Sequence changes in a minibinder against a CpcD-like domain

The target was a CpcD-like domain-containing protein from Nostocales.

Target sequence: MTYLQALAEFFAWTFPWWGVCHLSFEPSSRTIYIHCQTPGRREAILKNATAIANLDIGVDRFIIIQPGYSDITIPHISRNTSF

Starting binder sequence: SIEEAEMRPAKGGLPEEAIRFLRSHSKNNPAARLLYQQVQRIERKEELSEEKKEKIRIYAQEFYILLLAKPNFSDEEYEEKEESIAERIKEIL

Modelled complex:
Amino acid sequence: MTYLQALAEFFAWTFPWWGVCHLSFEPSSRTIYIHCQTPGRREAILKNATAIANLDIGVDRFIIIQPGYSDITIPHISRNTSF
Amino acid sequence: SIEEAEMRPAKGGLPEEAIRFLRSHSKNNPAARLLYQQVQRIERKEELSEEKKEKIRIYAQEFYILLLAKPNFSDEEYEEKEESIAERIKEIL
Repeated sequence: MTYLQALAEFFAWTFPWWGVCHLSFEPSSRTIYIHCQTPGRREAILKNATAIANLDIGVDRFIIIQPGYSDITIPHISRNTSF
Repeated sequence: SIEEAEMRPAKGGLPEEAIRFLRSHSKNNPAARLLYQQVQRIERKEELSEEKKEKIRIYAQEFYILLLAKPNFSDEEYEEKEESIAERIKEIL
């Protein structure tokens, strides 16, 4: 099982209300792209932004893509003492 | 080439593949062993609060992904992340 397949399974059982999504991973920028396949799901994913930002999985950001809408970038927020 | 995967919504619970992954690592990884034991409590339908069951599912999911994400980290970064998860797992015991 690849890293991205495992991440897709993680999202599928953690956030089933996102609907069908395609994920792609860009290693050079350490970016996960979440392509919304179900209309209206961009905002559902955004509601989970804090949970996504706190994932310690070796990526710097997640980008939510839905055709016809601007991209949403969710940067990784380290849980160590950033305050 | 860019790696791609499709996510399809699933209803509740840990997938059996994630449980098998934790079991296979429990012999040589104390955090995986501890998590697997907690997952088994849910599978046996022990009386656990819904809050505790949810924490177990979340931590098991994060640990599964962390183990697969190991190549994305330096050895030092990975050990730090594994220790962080291990500390959170102790909170549910």

Every structure and binding outcome described here came from prediction, and none was measured.

1. The replacements R8K and E80S had a neutral predicted effect, and the starting design remained the current lead. The first conserved a positive charge in a binder loop, and the second removed an acid from the binder's fourth helix. Neither sequence could be placed reliably on the target, so no contacts could be compared.

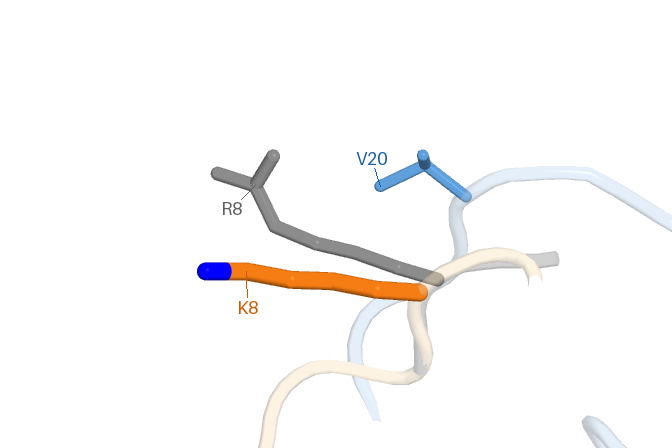
Binder replacement R8K near target V20, with the old side chain in gray, the new one in orange and target residues in blue. Only one of the repeated predictions is pictured each time, with dashes for its possible hydrogen bonds; only those that persist from model to model count as bonds in the text.

2. For E91K, a charge reversal near the end of the fourth helix, the predicted effect was neutral. The binding mode stayed uncertain, and the replacement was not kept.

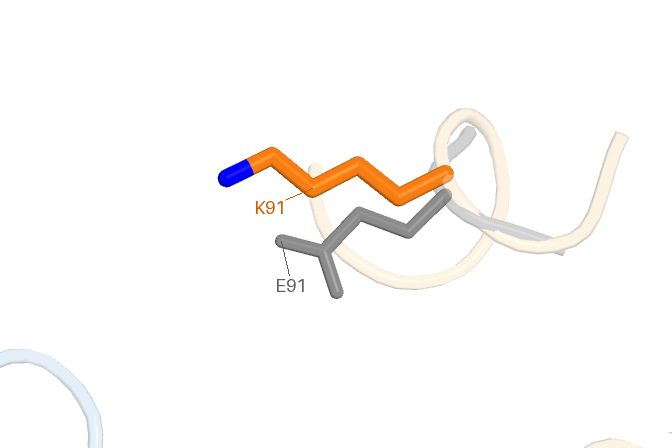
Binder replacement E91K, with the old binder superimposed on the new pose and no target residue close enough to draw.

3. A69N with F73Y had a negative predicted effect. Both added polar groups, one in the binder's third helix and the other in the following loop. Without a dependable model of the complex, the decline could not be traced to either, and both were dropped.

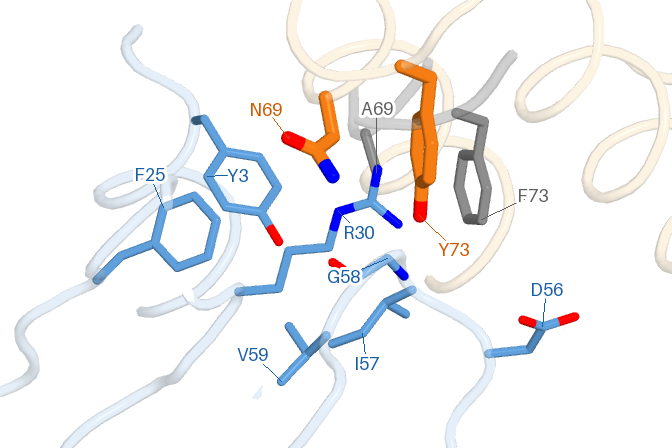
Binder replacements A69N and F73Y, with target Y3, F25, R30 and D56 through V59.

4. The predicted effect of I65K was negative, and the current lead stood. A branched hydrocarbon in the third helix became a flexible, charged side chain. Lysine is costly to bury, which could account for the result, although there was no trustworthy pose to confirm it.

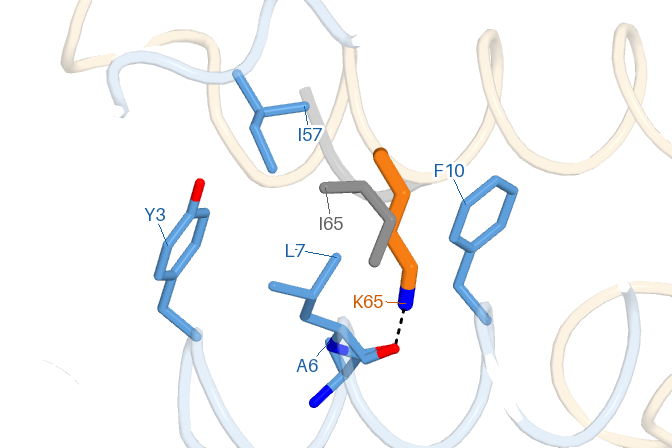
Binder replacement I65K, with target Y3, A6, L7, F10 and I57.

5. L68E, about a turn further along, gave a negative predicted effect and was discarded. The placement was still unresolved. Since charge at either 65 or 68 was unfavorable, this face of the binder helix probably needed to be nonpolar.

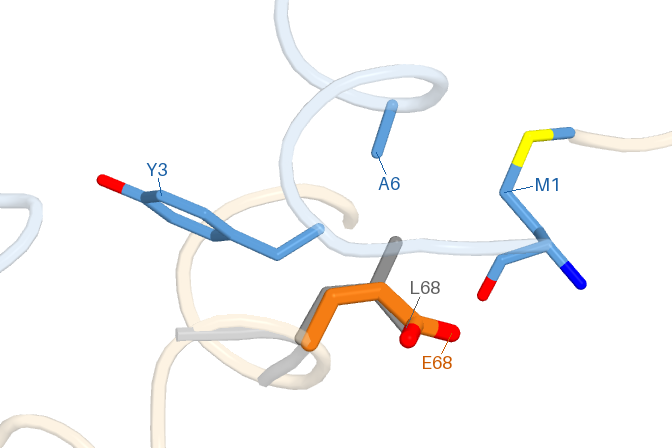
Binder replacement L68E, with target M1, Y3 and A6.

6. Q61R had a positive predicted effect and became the current lead. A well-defined complex now appeared, in which R61 on the binder's third helix formed a salt bridge with target E9 and lay against target F10 and W13. Arginine offers both a charged tip and a long stem that can rest on aromatic rings, and that combination may have settled the orientation.

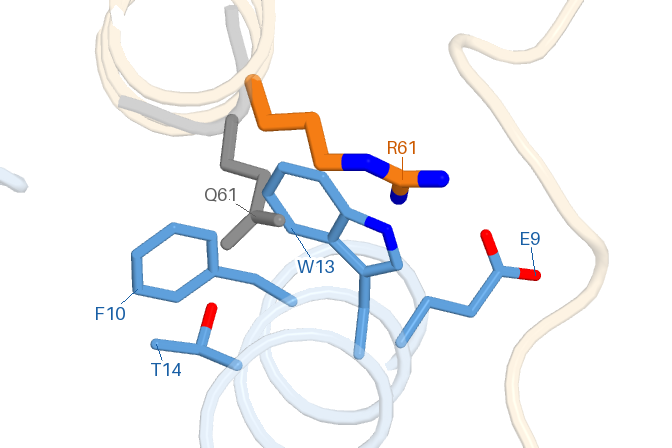
Binder replacement Q61R, with target E9, F10, W13 and T14.

7. When E3I, E6N, R8P and I58T were combined, the predicted effect was negative, and all were set aside. The binder lost its defined placement. In the current lead, binder E3 had touched target L4 and shared a backbone hydrogen bond with target F25, binder E6 had rested on target V20, and binder R8 had grazed target A12. Binder I58 had covered target F10 and W13, so a smaller, more polar threonine was a plausible liability, but the variant did not isolate it.

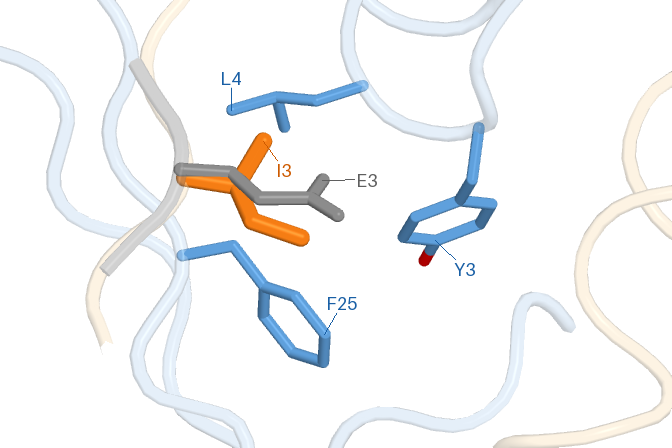
Binder replacement E3I, with target Y3, L4 and F25.

8. E3F and R61W together produced a positive predicted effect and were carried forward. Binder F3 kept the backbone bond to target F25 while exchanging contact with target L4 for P27. Binder W61 gave up the salt bridge but spread across A6, E9, F10 and W13 of the target helix, suggesting that a positive charge was not essential there. Elsewhere, binder E17 reached target M1 and binder N72 bonded to target R30, while several packing contacts disappeared and binder E62 approached the like-charged target D56. Either new ring could have supplied the gain.

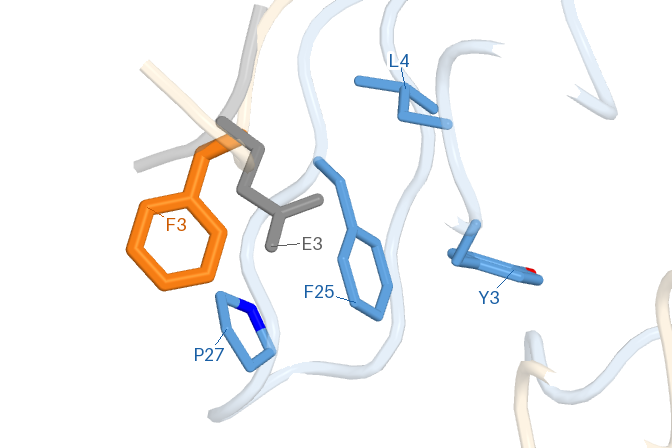
Binder replacement E3F, with target Y3, L4, F25 and P27.

9. The pair I2G and E6F was neutral in its predicted effect, leaving the current lead in place. Binder position 2 had only skimmed the target and still did. In the binder's strand, F6 settled against target H22, which E6 had merely brushed. Binder A69 and F73 gained contact with target I57, but binder S84 and I85 lost theirs with target D56, and these shifts may have cancelled.

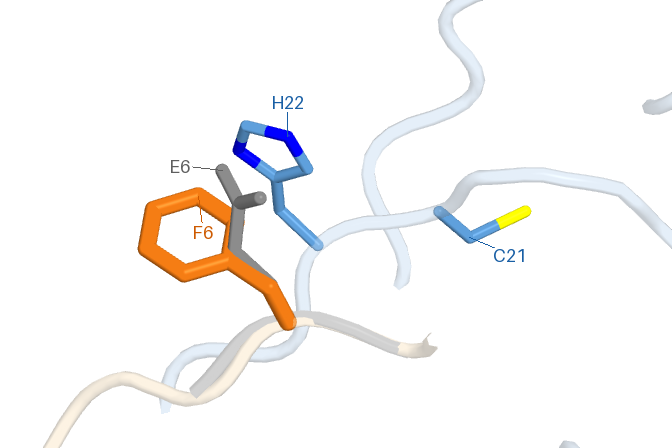
Binder replacement E6F, with target C21 and H22.

10. With Y64F and N72Y, the predicted effect was strongly positive, and this variant took over as the current lead. Both sat in the binder's third helix. Y64 had made only glancing contact with target M1 and A6, whereas F64, lacking the hydroxyl, fitted against them. N72 had touched target F25 and bonded to target R30; Y72 lost that bond but nestled among target Y3, F25 and P27. Binder F3 also reached target F25, and binder L66 met target I57. Fuller coverage of these nonpolar surfaces was the likely benefit, although the two shares could not be separated.

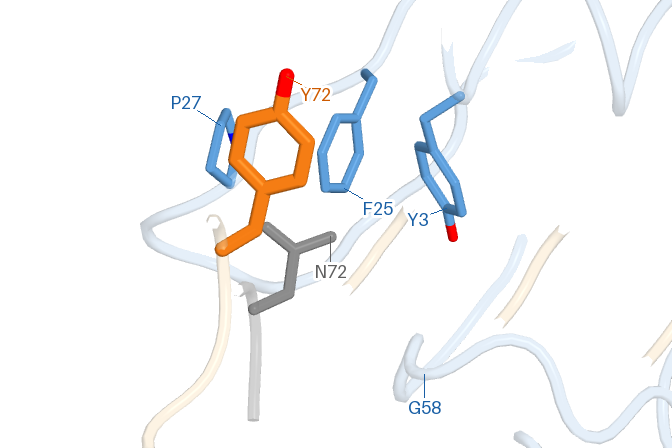
Binder replacement N72Y, with target Y3, F25, P27 and G58.

11. A5L with A69L had a strongly negative predicted effect, and both alanines were retained. In the binder's strand, L5 still met target L4 and Q5 and paired with the backbone of target L23, but the hydrogen bond to target H22 was gone. L69 extended beyond target Y3, the alanine's partner, to target F25 and G58. Meanwhile, binder F3 stopped packing against target F25 and P27. One or both leucines may have been too bulky, displacing neighbors that already fitted.

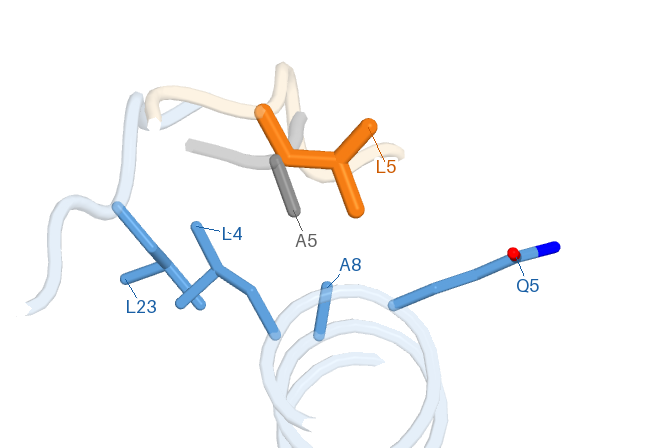
Binder replacement A5L, with target L4, Q5, A8 and L23.

12. For A69H alone, the predicted effect was strongly negative, and the current lead was unchanged. Like leucine, histidine reached past target Y3 to F25 and G58, and it even formed a hydrogen bond to the G58 backbone. However, binder Y72 lost contact with target Y3. The inference was that position 69 had little spare room, and that added contacts did not repay the crowding.

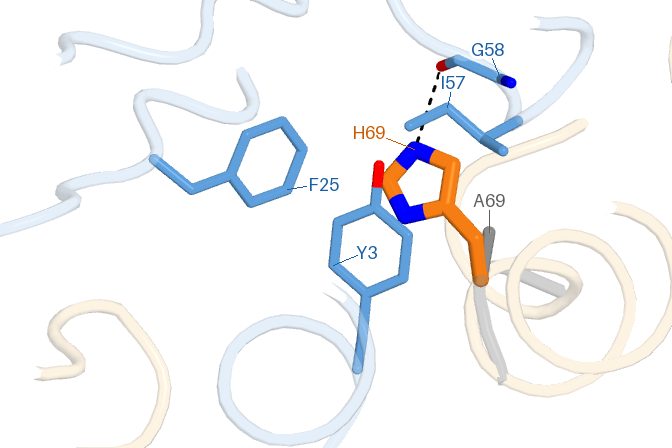
Binder replacement A69H, with target Y3, F25, I57 and G58.

13. A5G and R88M yielded a negative predicted effect and were not adopted. Binder G5 lost the alanine's packing with target L4 and Q5 and its hydrogen bonds to target H22 and L23, and binder F3 again slipped off target F25 and P27. Glycine's flexibility may have loosened the strand pairing. In the fourth helix, M88 stayed against target R79 and relieved a like-charge encounter, but forfeited the salt bridge to target D56. Either replacement could have been responsible.

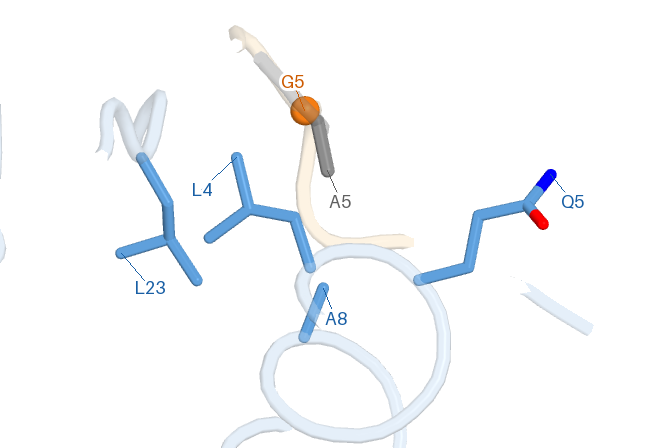
Binder replacement A5G, with target L4, Q5, A8 and L23.

14. The predicted effect of R8P with F73L was positive, establishing a new current lead. Just after the binder's strand, P8 lay against target A8, E9 and A12, where arginine had hardly reached A12. L73 preserved the phenylalanine's contacts with target R30 and G58. Binder E62 and K81 also gained contacts with target D56. A compact, rigid proline may have suited the helix surface, though its contribution was not isolated. Its presence here suggested that it had not by itself caused the decline in variant 7.

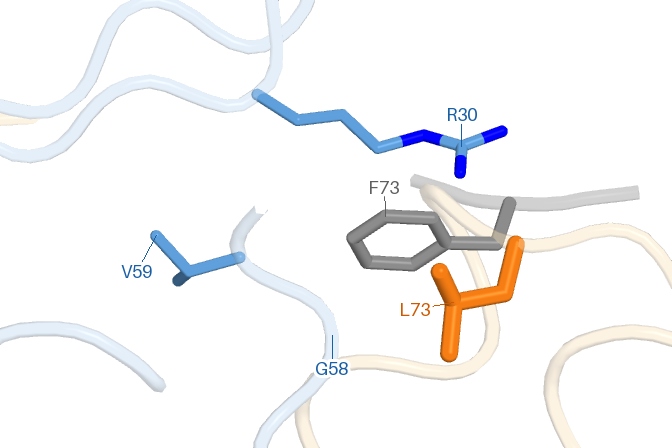
Binder replacement F73L, with target R30, G58 and V59.

15. F3S with A10Y had a negative predicted effect, so neither was kept. Binder S3 maintained the backbone bond to target F25 but could not reproduce the ring's packing on F25 and P27. Binder A10 had lightly touched target A12 and P16, whereas Y10 found no lasting partner. Binder P8 also left target A8. Loss of the ring at position 3 was a reasonable, unproven explanation.

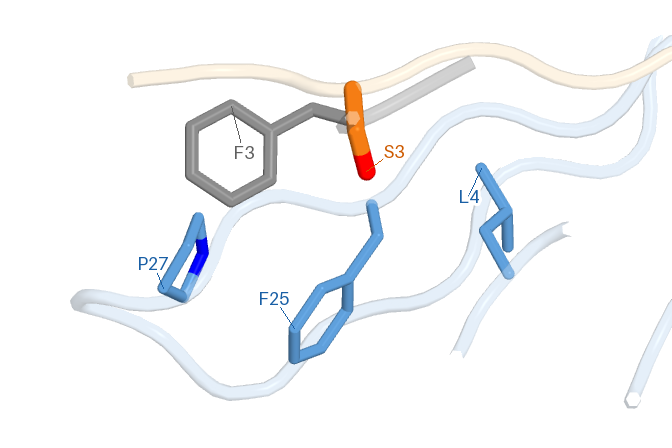
Binder replacement F3S, with target L4, F25 and P27.

16. Combining E6D, E51R, A69G and R88K gave a positive predicted effect, and all entered the current lead. Binder D6 kept the hydrogen bond to target H22 with less packing, and position 51 had no persistent target contact before or after. Binder G69 only grazed target Y3, consistent with a site that favored small residues. Binder K88 retained the salt bridge to target D56 and the packing on target R79, added a hydrogen bond to the target N54 backbone, and no longer held its charge close to R79. That was an attractive explanation, but credit belonged to the set.

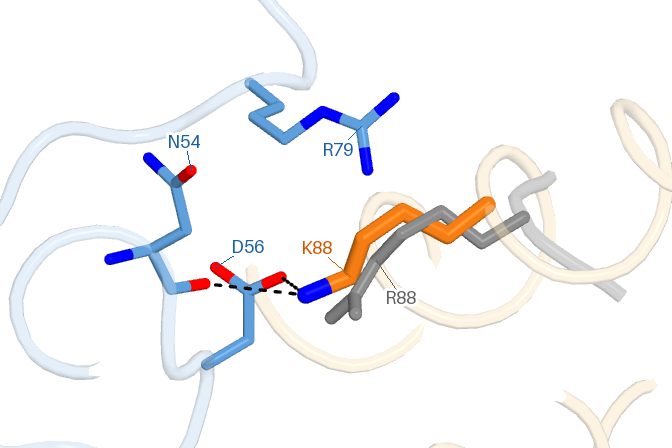
Binder replacement R88K, with target N54, D56 and R79.

17. F3W with E91K proved neutral in its predicted effect, and the current lead was retained. Binder W3 made the same contacts with target F25 and P27 as phenylalanine. Binder K91 lost the glutamate's salt bridge to target R79, while binder K88 drew away from R79 and binder Y72 from target P27. The contacts did not explain why these losses carried no evident cost.

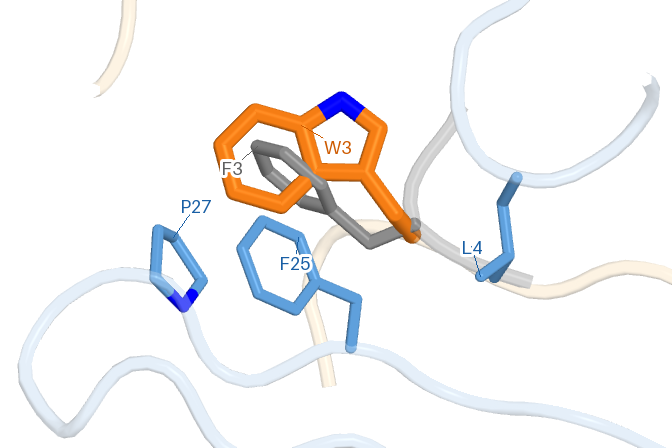
Binder replacement F3W, with target L4, F25 and P27.

Variant 16 was the best design overall, with a confidently modelled interface and a strongly positive predicted effect relative to the start. It carried E3F, E6D, R8P, E51R, Q61W, Y64F, A69G, N72Y, F73L and R88K.

Final binder sequence: SIFEADMPPAKGGLPEEAIRFLRSHSKNNPAARLLYQQVQRIERKEELSERKKEKIRIYAWEFFILLLGKPYLSDEEYEEKEESIAEKIKEIL

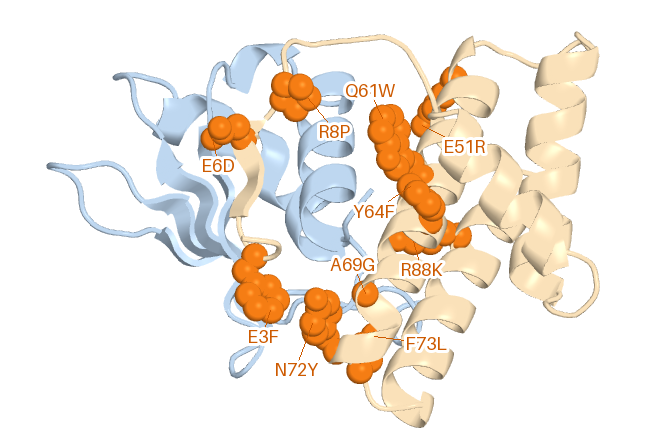
The final complex, with the target in pale blue, the binder in pale orange and side chains differing from the start as orange spheres.

The predictions favored a binder whose third helix presented a nonpolar face: I58 and W61 over target F10 and W13, F64 against target M1 and A6, I65 among target Y3, A6, L7, F10 and I57, and L68 and Y72 around target Y3. They also favored backbone pairing of binder positions 3, 5 and 7 with target F25, L23 and C21, with an aromatic ring at 3, alanine at 5 and proline following at 8. At the polar edge, the preferred design set binder K88 against target D56 and binder E77 against target R30, while the salt bridge from binder E91 appeared dispensable.

The clearest features to avoid were bulk at binder position 69, where alanine or glycine served, and charge at 65 or 68. Variants that enlarged or removed the side chain at 5, or put serine at 3, also fared poorly in prediction, although each carried a second replacement.